# Antibody Fv variants against a GIY-YIG domain-containing protein

Target, a GIY-YIG domain-containing protein: MRKSDLSMAKYYIYVIELDPIVADHQKFRQKNPRYIKGNGCVYVGQSSRKPELRFEQHKEGYKSNKYAKVYGIRLRPDLYEKYNPIPSRKDAEEIEAMVGKELRKKGVGVWYN

Starting Fv, with heavy (H:) and light (L:) chains each numbered sequentially: VH: QVQLQESGPGLVKPSETLSLTCTVSGFTSSFSLDHWVRQAPGKGLEWLGVIYNKSTTYYNTPFTSRLTISVDTSKNQFSLKLSSVTAADTAVYYCARIGPNNNVHWGQGTLVTVSS VL: EIVLTQSPDFQSVTPKEKVTITCRASQSIFAALHWYQQKPDQSPKLLIKHASKLESGIPSRFSGSGSGTDFTLTINSLEAEDAATYYCQQSLLRPLTFGQGTKLEIK

In silico complex, binder last:
Amino acid sequence: MRKSDLSMAKYYIYVIELDPIVADHQKFRQKNPRYIKGNGCVYVGQSSRKPELRFEQHKEGYKSNKYAKVYGIRLRPDLYEKYNPIPSRKDAEEIEAMVGKELRKKGVGVWYN
Amino acid sequence: QVQLQESGPGLVKPSETLSLTCTVSGFTSSFSLDHWVRQAPGKGLEWLGVIYNKSTTYYNTPFTSRLTISVDTSKNQFSLKLSSVTAADTAVYYCARIGPNNNVHWGQGTLVTVSS
Amino acid sequence: EIVLTQSPDFQSVTPKEKVTITCRASQSIFAALHWYQQKPDQSPKLLIKHASKLESGIPSRFSGSGSGTDFTLTINSLEAEDAATYYCQQSLLRPLTFGQGTKLEIK
């Protein structure tokens, strides 16, 4: 019996560590009332692109988020890798939100779509 | 090949300032997270603090009033100053750098003894 | 502050046997848990990052598992050179913290 590769749409969530100076921005702080100085700041996203490519796109300014472009330092695969790949965009959006909320509960500053 | 080397006096008198420099070679990224960690003789590892990408610092709570971490980008160095030392500050001090690919590079460590 | 508690504190083991060291975090840390080996008079050496990713140049007898609060370092067939102290370290929140260490001796 021959196994065939199935070509399926795949989605990825990712977490980008941000320079914590973003927590001085008023709009960032307004979204993060639980932020505790020192706990770090991140951008959480989802994409049909693999996280490494999507991070490069942010840094280049292609369909980018301002915080990810200007303040993005590195990917944090330790916070997202186990969830990927995700077979549906709706599930990816739900996991993105779940990760963002969990980090906010811990006092991390989070920006996500 | 990335290399980190701690340098500074190995003996410091009580109440004075401990000062160490970490020199980095073979690292080409514009981003880094630079850490100091220490280990008292026979004890575990204790994180002291970090400087984010050459600017923002965070220090472990017991050290917030005594510790300064700084960067000299022209020399590819980062430094530690710990003021008002006591015998409890006797330890091996390590510098470490985390790059954008999450690779970690450690210095060899340098023993600093606080003694009259 | 996230406290990491290792078990055991000390273990004496015969060569070729399997060794398991555990690390429990005081709160969930996703996979932000790393394992270090330290031999006397040496700097810490990263073995496992992100709970389960073997660092380049580390022998395949080392492995890591877990996520959330419970993590394990495994040495499948112990070698004499593996006598060392092992530390877990978390990187989710500042201050970064280490476990208290597990000293491993060869019988």
């Amino acid at each position: 019996m021959r196994k065939s590769d199935l070509s399926m749409a795949k989605y990825y969530i990712y977490v980008i560590e941000l320079d914590p100076i973003v927590a001085d921005h008023q709009k960032f702080r307004q979204k993060n009332p639980r932020y505790i100085k020192g706990n770090g700041c991140v951008y959480v996203g989802q994409s049909s692109r693999k996280p490494e490519l999507r991070f490069e796109q942010h840094k280049e300014g292609y369909k980018s988020n301002k915080y990810a472009k200007v303040y993005g330092i590195r990917l944090r695969p330790d916070l997202y890798e186990k969830y990927n790949p995700i077979p549906s965009r709706k599930d990816a959006e739900e996991i993105e939100a779940m990760v963002g909320k969990e980090l906010r509960k811990k006092g991390v500053g989070v920006w996500y779509n | 090949q990335v290399q980190l080397q701690e340098s500074g006096p190995g003996l410091v008198k009580p109440s004075e300032t401990l000062s160490l420099t970490c020199t980095v070679s073979g690292f080409t990224s514009s981003f880094s997270l630079d850490h100091w960690v220490r280990q008292a003789p026979g004890k575990g590892l204790e994180w002291l603090g970090v400087i984010y990408n050459k600017s923002t610092t965070y220090y472990n709570t017991p050290f917030t009033s005594r510790l300064t971490i700084s960067v000299d980008t022209s020399k590819n160095q980062f430094s530690l100053k710990l003021s008002s030392v006591t015998a409890a500050d006797t330890a091996v001090y390590y510098c470490a750098r985390i790059g954008p690919n999450n690779n970690v590079h450690w210095g060899q460590g340098t023993l600093v003894t606080v003694s009259s | 502050e996230i406290v990491l508690t290792q078990s055991p504190d000390f273990q004496s083991v015969t060569p070729k046997e399997k060794v398991t060291i555990t690390c429990r975090a005081s709160q969930s840390i996703f996979a932000a848990l790393h394992w270090y080996q330290q031999k006397p008079d040496q700097s810490p050496k990263l073995l496992i990052k992100h709970a389960s990713k073997l660092e380049s140049g580390i022998p395949s007898r080392f492995s890591g598992s877990g996520s959330g609060t419970d993590f394990t370092l495994t040495i499948n067939s112990l070698e004499a050179e593996d006598a060392a102290t092992y530390y877990c370290q978390q990187s989710l929140l500042r201050p970064l913290t280490f476990g208290q260490g597990t000293k491993l001796e060869i019988k």

Every structure and outcome described here was predicted by computation, and none was measured.

## Round 1: L:A32H

The substitution L:A32H, in CDR-L1, was strongly disfavored by the calculation relative to the starting design, the first baseline. The methyl group of L:Ala32 had rested against target Asp78, whereas with histidine the antibody could not be placed reliably on the target. An imidazole ring probably needed more room than this position offered.

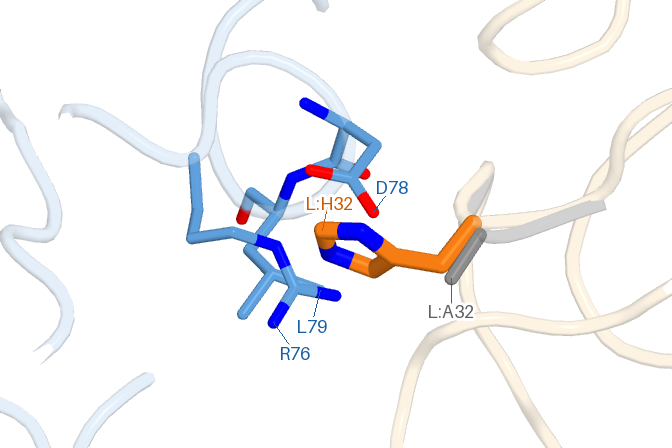
L:A32H laid onto the baseline pose, with the old side chain in gray, the new one in orange, and target Arg76, Asp78 and Leu79 in blue. In every panel, a dashed line is a polar contact in that particular model; the description keeps to bonds found in a majority of the models.

## Round 2: L:R94K

Exchanging one positive residue for another in CDR-L3, L:R94K, brought a large predicted loss. L:Arg94 had formed a salt bridge with Glu17, on a target strand, and lain against target Gly38. The lysine variant had no dependable binding geometry. Charge alone was apparently insufficient: arginine reaches farther, and its flat guanidinium group can donate hydrogen bonds to both oxygens of a carboxylate.

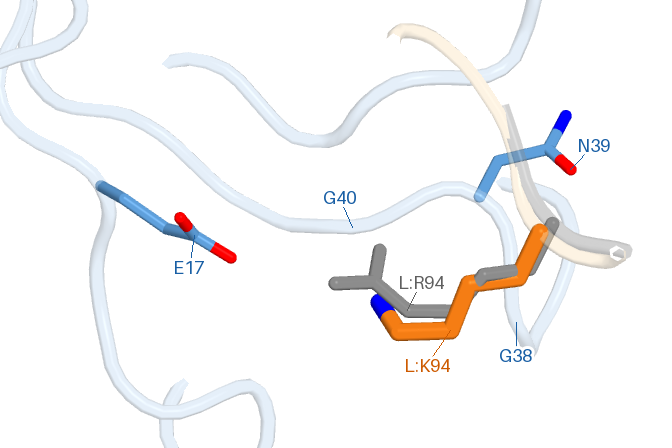
L:R94K superimposed on the baseline pose, beside target Glu17, Gly38, Asn39 and Gly40.

## Round 3: L:K53Y

With L:K53Y in CDR-L2, the modelled interface deteriorated sharply. L:Lys53 had made a salt bridge to target Glu81, while the uncharged tyrosine leaned on target Asp78 instead. The antibody shifted, and H:Tyr52 lost both its hydrogen bond and its packing with target Glu17. The cost may therefore have been shared between the missing charge pair and the disturbance in the other chain.

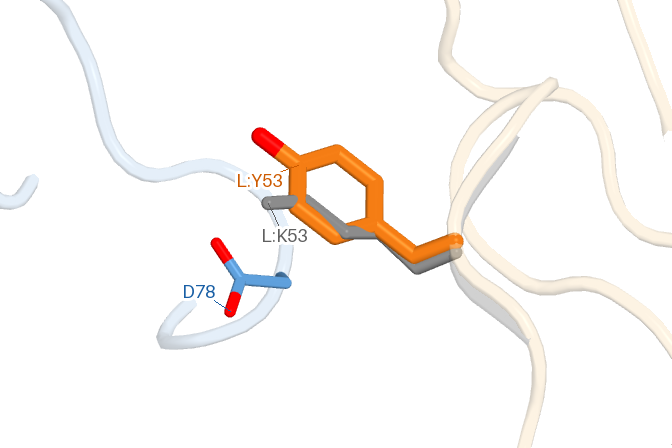
L:K53Y near target Asp78, with the baseline antibody laid onto the variant's pose.

## Round 4: L:L93T

The calculation strongly disfavored L:L93T, in CDR-L3. L:Leu93 had touched both Asn39 and Lys106 of the target, but threonine kept only the Asn39 contact. Elsewhere, H:Tyr52 stopped packing against target Glu17. Threonine is shorter and more polar than leucine, and it seemed unable to span the gap between the target loop and helix that carry Asn39 and Lys106.

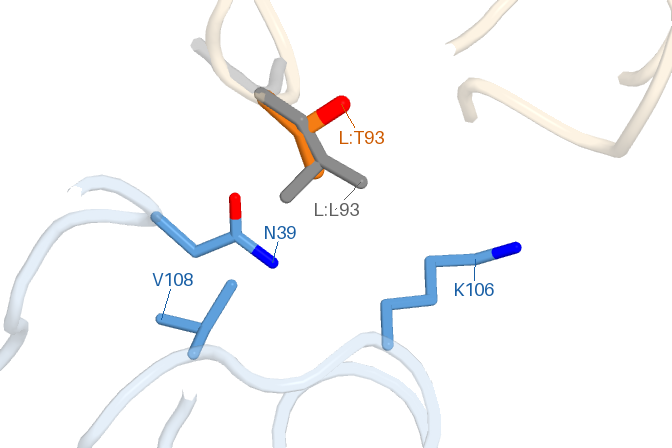
L:L93T among target Asn39, Lys106 and Val108.

## Round 5: L:L93D

Aspartate at the same position, L:L93D, gave a large predicted loss. Where leucine had fitted against target Asn39 and Lys106, no trustworthy arrangement of the complex remained. An acid beside a lysine can look attractive, but much of a lysine side chain is hydrocarbon. The position probably called for nonpolar bulk, which a short, strongly hydrated carboxylate could not supply.

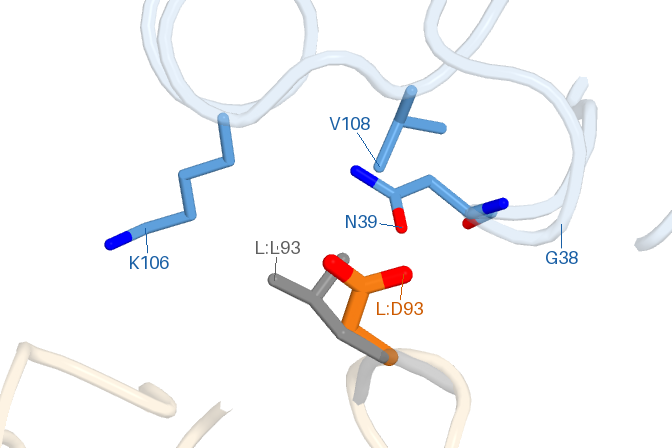
L:L93D placed on the baseline pose, with target Gly38, Asn39, Lys106 and Val108.

## Round 6: L:L92D

The modelled interface deteriorated greatly with the neighboring CDR-L3 substitution, L:L92D. L:Leu92 had nestled against Leu79 and Lys106, both in target helices, and the aspartate variant could not be positioned with confidence. A likely reason was that it removed hydrophobic contact and put a charge beside target Leu79, where shedding water would be costly.

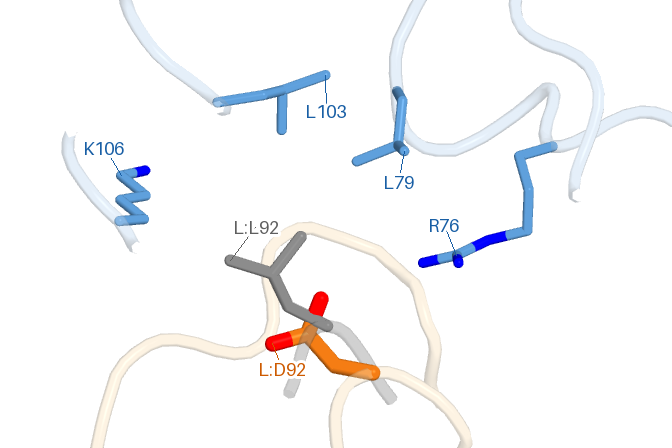
L:L92D with target Arg76, Leu79, Leu103 and Lys106.

## Round 7: L:A31R

In CDR-L1, L:A31R was heavily disfavored by the calculation. L:Ala31 had sat against target Asp78, and their backbones had shared a hydrogen bond. Arginine has the same backbone groups, yet no reliable complex emerged. Its long, charged side chain may have prevented the close approach that such a bond requires.

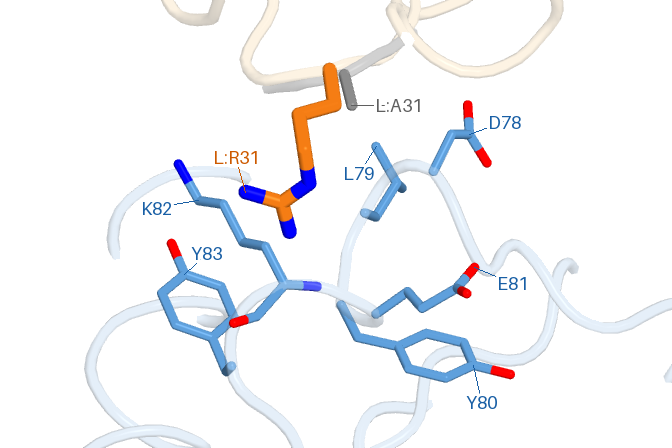
L:A31R overlaid on the baseline pose, along target residues Asp78 to Tyr83.

## Round 8: H:N102L

A large predicted loss followed H:N102L in CDR-H3, so the starting design remained the baseline. H:Asn102 had hydrogen bonded to target Arg74 and to the backbone of target Leu75. With leucine, the antibody's placement became uncertain. Leucine has a similar branched shape, but its side chain can neither donate nor accept hydrogen bonds, which suggested that this target strand needed a polar partner.

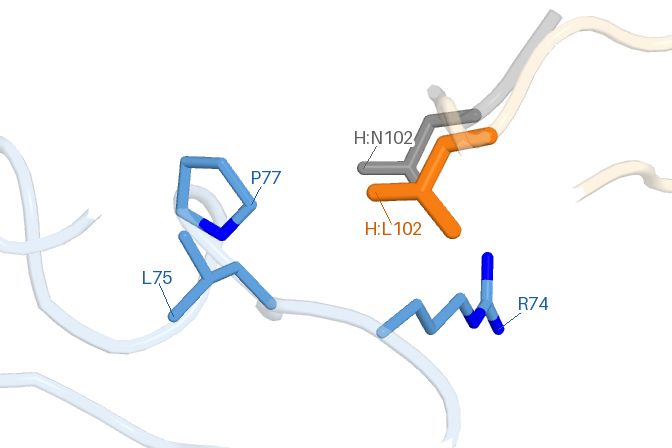
H:N102L set onto the baseline pose, next to target Arg74, Leu75 and Pro77.

## Round 9: H:S32Y

In CDR-H1, H:S32Y was favored by the calculation and was carried into the new baseline. H:Ser32 had made no consistent contact with the target, and tyrosine only grazed target Ile73.

More changed around it. H:Phe31 gained packing against target Lys59, H:Tyr58 formed a hydrogen bond to target Tyr35, and H:Tyr52 traded packing with target Glu17 for packing with target Asp19. The benefit was plausibly indirect, with the larger ring adjusting how the heavy-chain loops met the target.

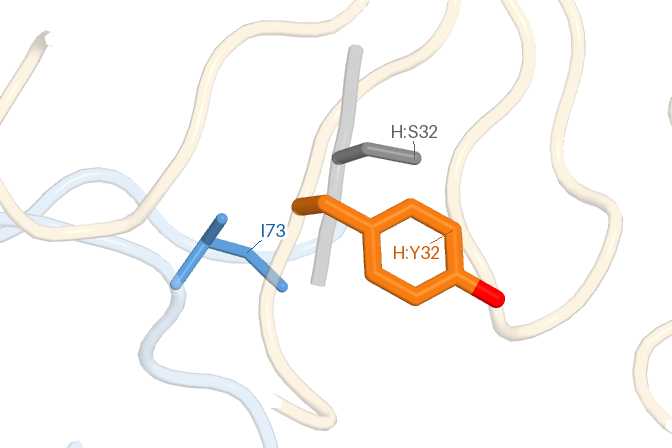
H:S32Y beside target Ile73.

## Round 10: L:L92H

Against the updated baseline, L:L92H in CDR-L3 produced a large predicted loss. Leucine's contacts with target Leu79 and Lys106 gave way to a complex with no dependable orientation. Histidine is larger than aspartate and usually neutral, so negative charge could not explain both results at this position. Together they pointed to a need for leucine's aliphatic surface and shape.

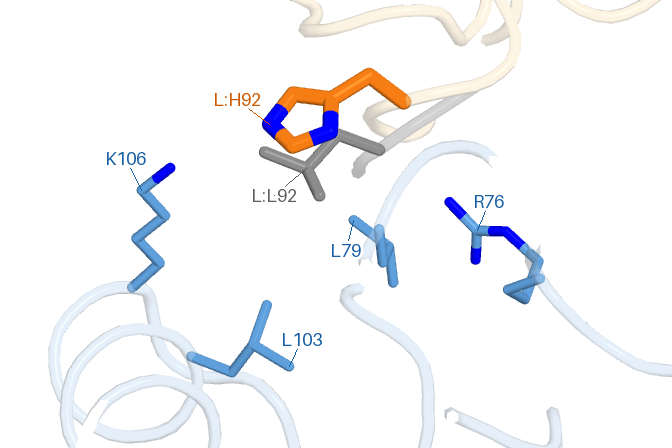
L:L92H amid target Arg76, Leu79, Leu103 and Lys106.

## Round 11: H:Y32W

Enlarging the CDR-H1 ring with H:Y32W left the prediction essentially unchanged, and tyrosine stayed in the baseline. Tryptophan, like tyrosine, only brushed target Ile73. Either aromatic residue appeared able to fill this role, and the extra ring surface found no further target contact.

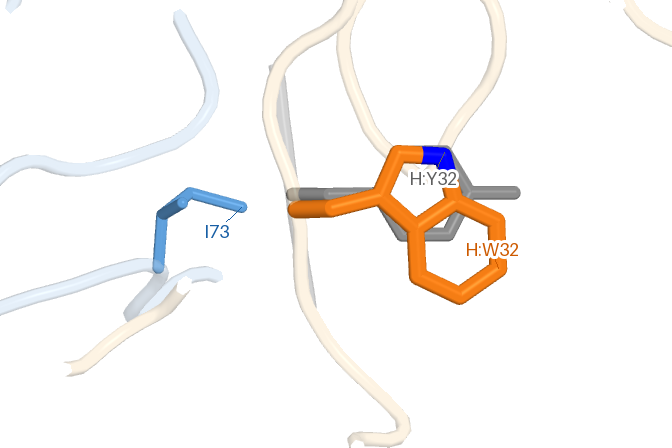
H:Y32W next to target Ile73.

## Round 12: L:L93D

The CDR-L3 substitution L:L93D, now tested alongside H:Tyr32, was strongly disfavored by the calculation. The antibody adopted a different pose, in which aspartate had no persistent target contact to replace leucine's packing against target Asn39 and Lys106. The agreement with round 5 suggested that the preference for leucine held with either version of CDR-H1.

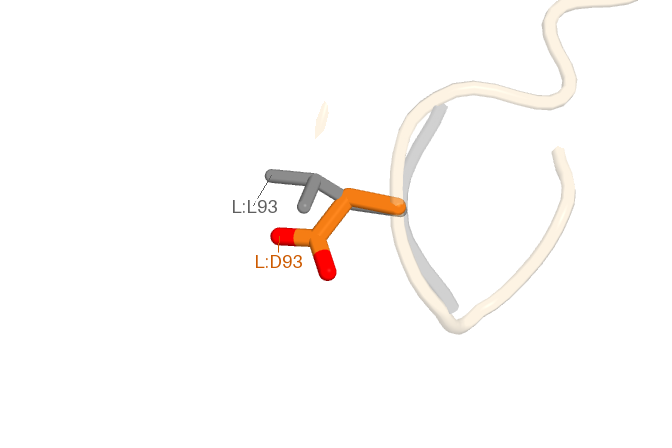
L:L93D with the baseline antibody laid onto the variant's pose and no target residue near enough to draw.

## Round 13: H:F31L

The modelled interface improved with H:F31L in CDR-H1, and this substitution joined H:S32Y in the baseline. H:Phe31 had lain against target Lys59 and Ile73. Leucine kept Lys59 and exchanged Ile73 for target Phe55, while H:Leu33 lost its packing with target Arg74.

Phe55 and Lys59 lie about one turn apart on a target helix. A smaller, branched side chain may have fitted that helical face better than a flat ring, enough to outweigh the contacts given up.

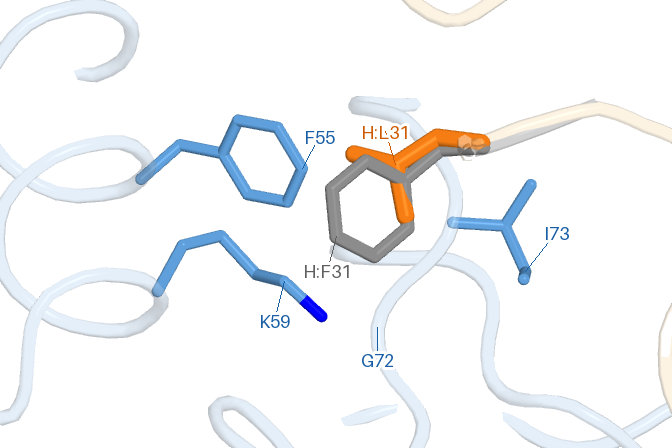
H:F31L with target Phe55, Lys59, Gly72 and Ile73.

## Round 14: L:S91R

Introducing arginine into CDR-L3 through L:S91R caused a large predicted loss. The backbone of L:Ser91 had hydrogen bonded to target Arg76. Arginine instead formed a salt bridge with target Asp19, in a different pose of the antibody. The long side chain probably did not fit the original arrangement, and the new charge pair did not make up for the change.

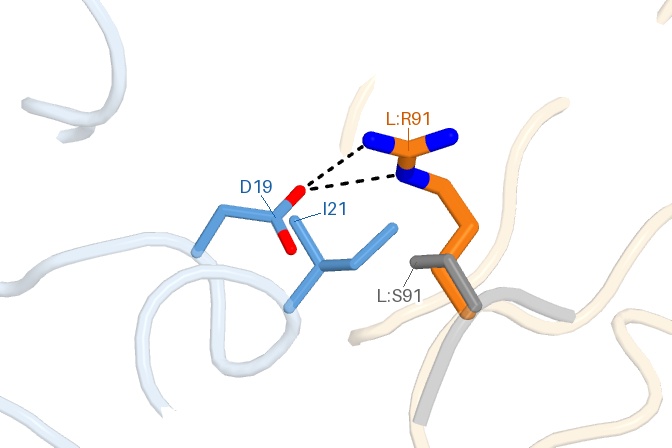
L:S91R near target Asp19 and Ile21, with the baseline antibody superimposed on the variant's pose.

## Round 15: H:T56S

The calculation was about neutral toward H:T56S in CDR-H2, so threonine was retained. Both residues hydrogen bonded to target Asp19 and rested against target Pro20, consistent with threonine's extra methyl group being dispensable. H:Leu33 also regained its contact with target Arg74, without a clear predicted benefit.

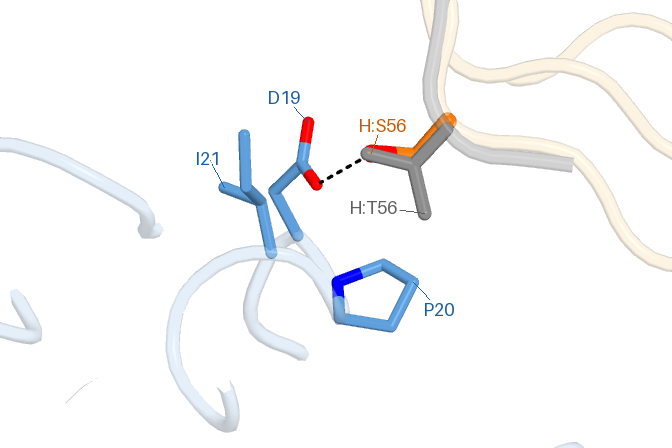
H:T56S alongside target Asp19, Pro20 and Ile21.

## Round 16: H:P100W

In CDR-H3, H:P100W gave neither a clear predicted gain nor a loss and was not carried forward. Proline and tryptophan both made only glancing contact with target Ile73, Arg74 and Leu75. Tolerance of so large a change suggested that the side chain lay outside the closely packed part of the interface.

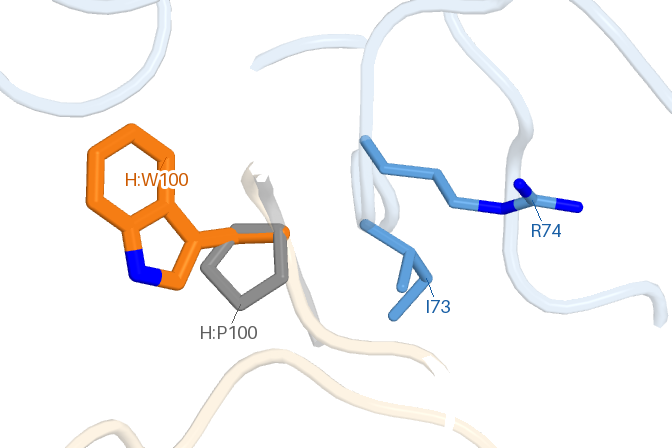
H:P100W near target Ile73 and Arg74.

## Round 17: L:F30P

The CDR-L1 substitution L:F30P made the modelled interface deteriorate severely. L:Phe30 had covered target Leu79 and Leu103, a hydrophobic patch on the helices, and the proline variant yielded no credible binding mode. Proline removes the aromatic ring and also constrains the backbone, so lost packing, a distorted loop or both could have been responsible.

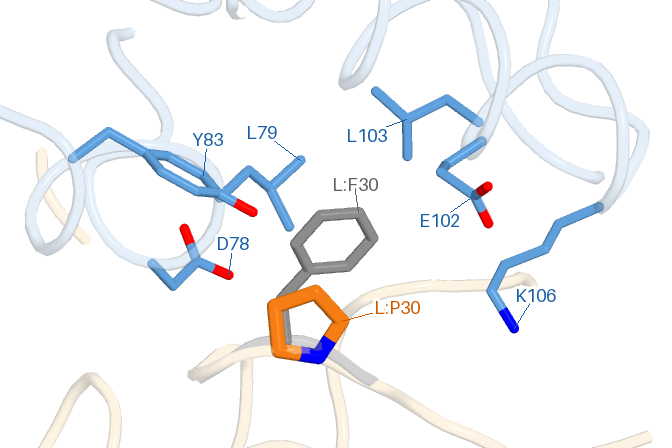
L:F30P laid onto the baseline pose, with target residues including Leu79, Tyr83, Leu103 and Lys106.

## Round 18: L:A31N

With L:A31N in CDR-L1, the prediction stayed about level, and the baseline kept alanine. Asparagine preserved both the backbone hydrogen bond and the packing with target Asp78. Set beside the arginine of round 7, this suggested room for a modest, neutral side chain, provided the two backbones could still meet.

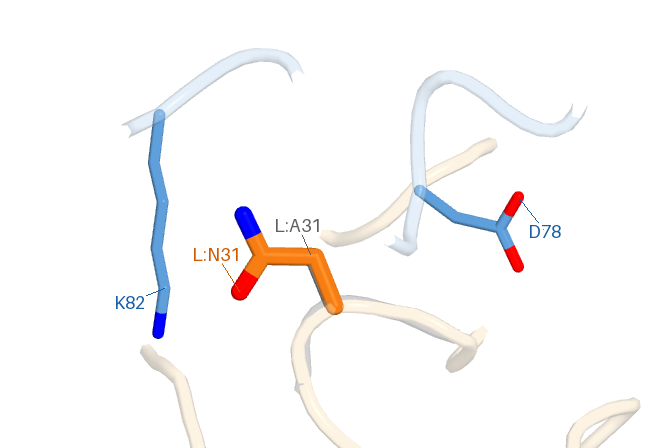
L:A31N beside target Asp78 and Lys82.

## The final design and what the target wants

The best design carried H:S32Y and H:F31L, which together gave a large predicted gain over the start and a confidently modelled interface.

Final sequence: VH: QVQLQESGPGLVKPSETLSLTCTVSGFTSSLYLDHWVRQAPGKGLEWLGVIYNKSTTYYNTPFTSRLTISVDTSKNQFSLKLSSVTAADTAVYYCARIGPNNNVHWGQGTLVTVSS VL: EIVLTQSPDFQSVTPKEKVTITCRASQSIFAALHWYQQKPDQSPKLLIKHASKLESGIPSRFSGSGSGTDFTLTINSLEAEDAATYYCQQSLLRPLTFGQGTKLEIK

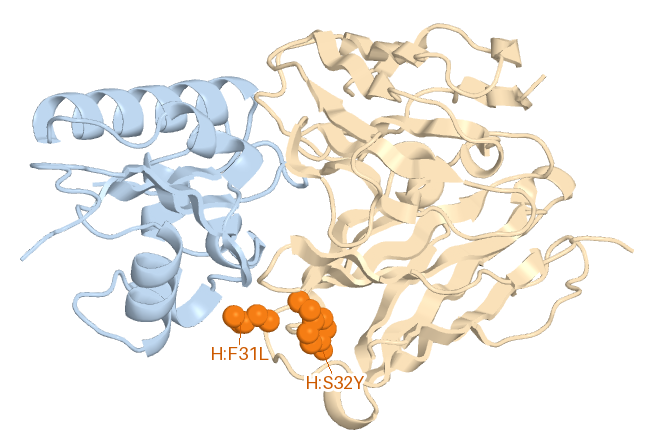
The whole final complex, with the target in pale blue, the antibody in pale orange and the side chains from H:F31L and H:S32Y as orange spheres.

The predictions favor a binder that covers the target's helical surfaces with nonpolar side chains. In the light chain, that means L:Phe30 against target Leu79 and Leu103, L:Leu92 against Leu79 and Lys106, and L:Leu93 between Asn39 and Lys106. In the heavy chain, they favor H:Leu31 against target Phe55 and Lys59, with tyrosine or tryptophan next to it at H:32.

The favored polar contacts are specific: arginine at L:94 for target Glu17, and asparagine at H:102 for target Arg74 and the Leu75 backbone. Lysine is preferred to tyrosine at L:53, although its salt bridge was not among the final contacts. Near target Arg76 and Asp78, the calculation favors compact residues, namely alanine or asparagine at L:31, alanine at L:32 and serine at L:91. There is more freedom at H:56, which accepts threonine or serine, and at H:100, which accepts proline or tryptophan.

On these predictions, a designer should avoid polar or charged replacements for the CDR-L3 leucines, proline at L:30, and bulky side chains where the light chain approaches target Arg76 and Asp78. Seemingly conservative exchanges also deserve caution, since keeping only the charge of L:Arg94 or the rough shape of H:Asn102 brought large predicted losses.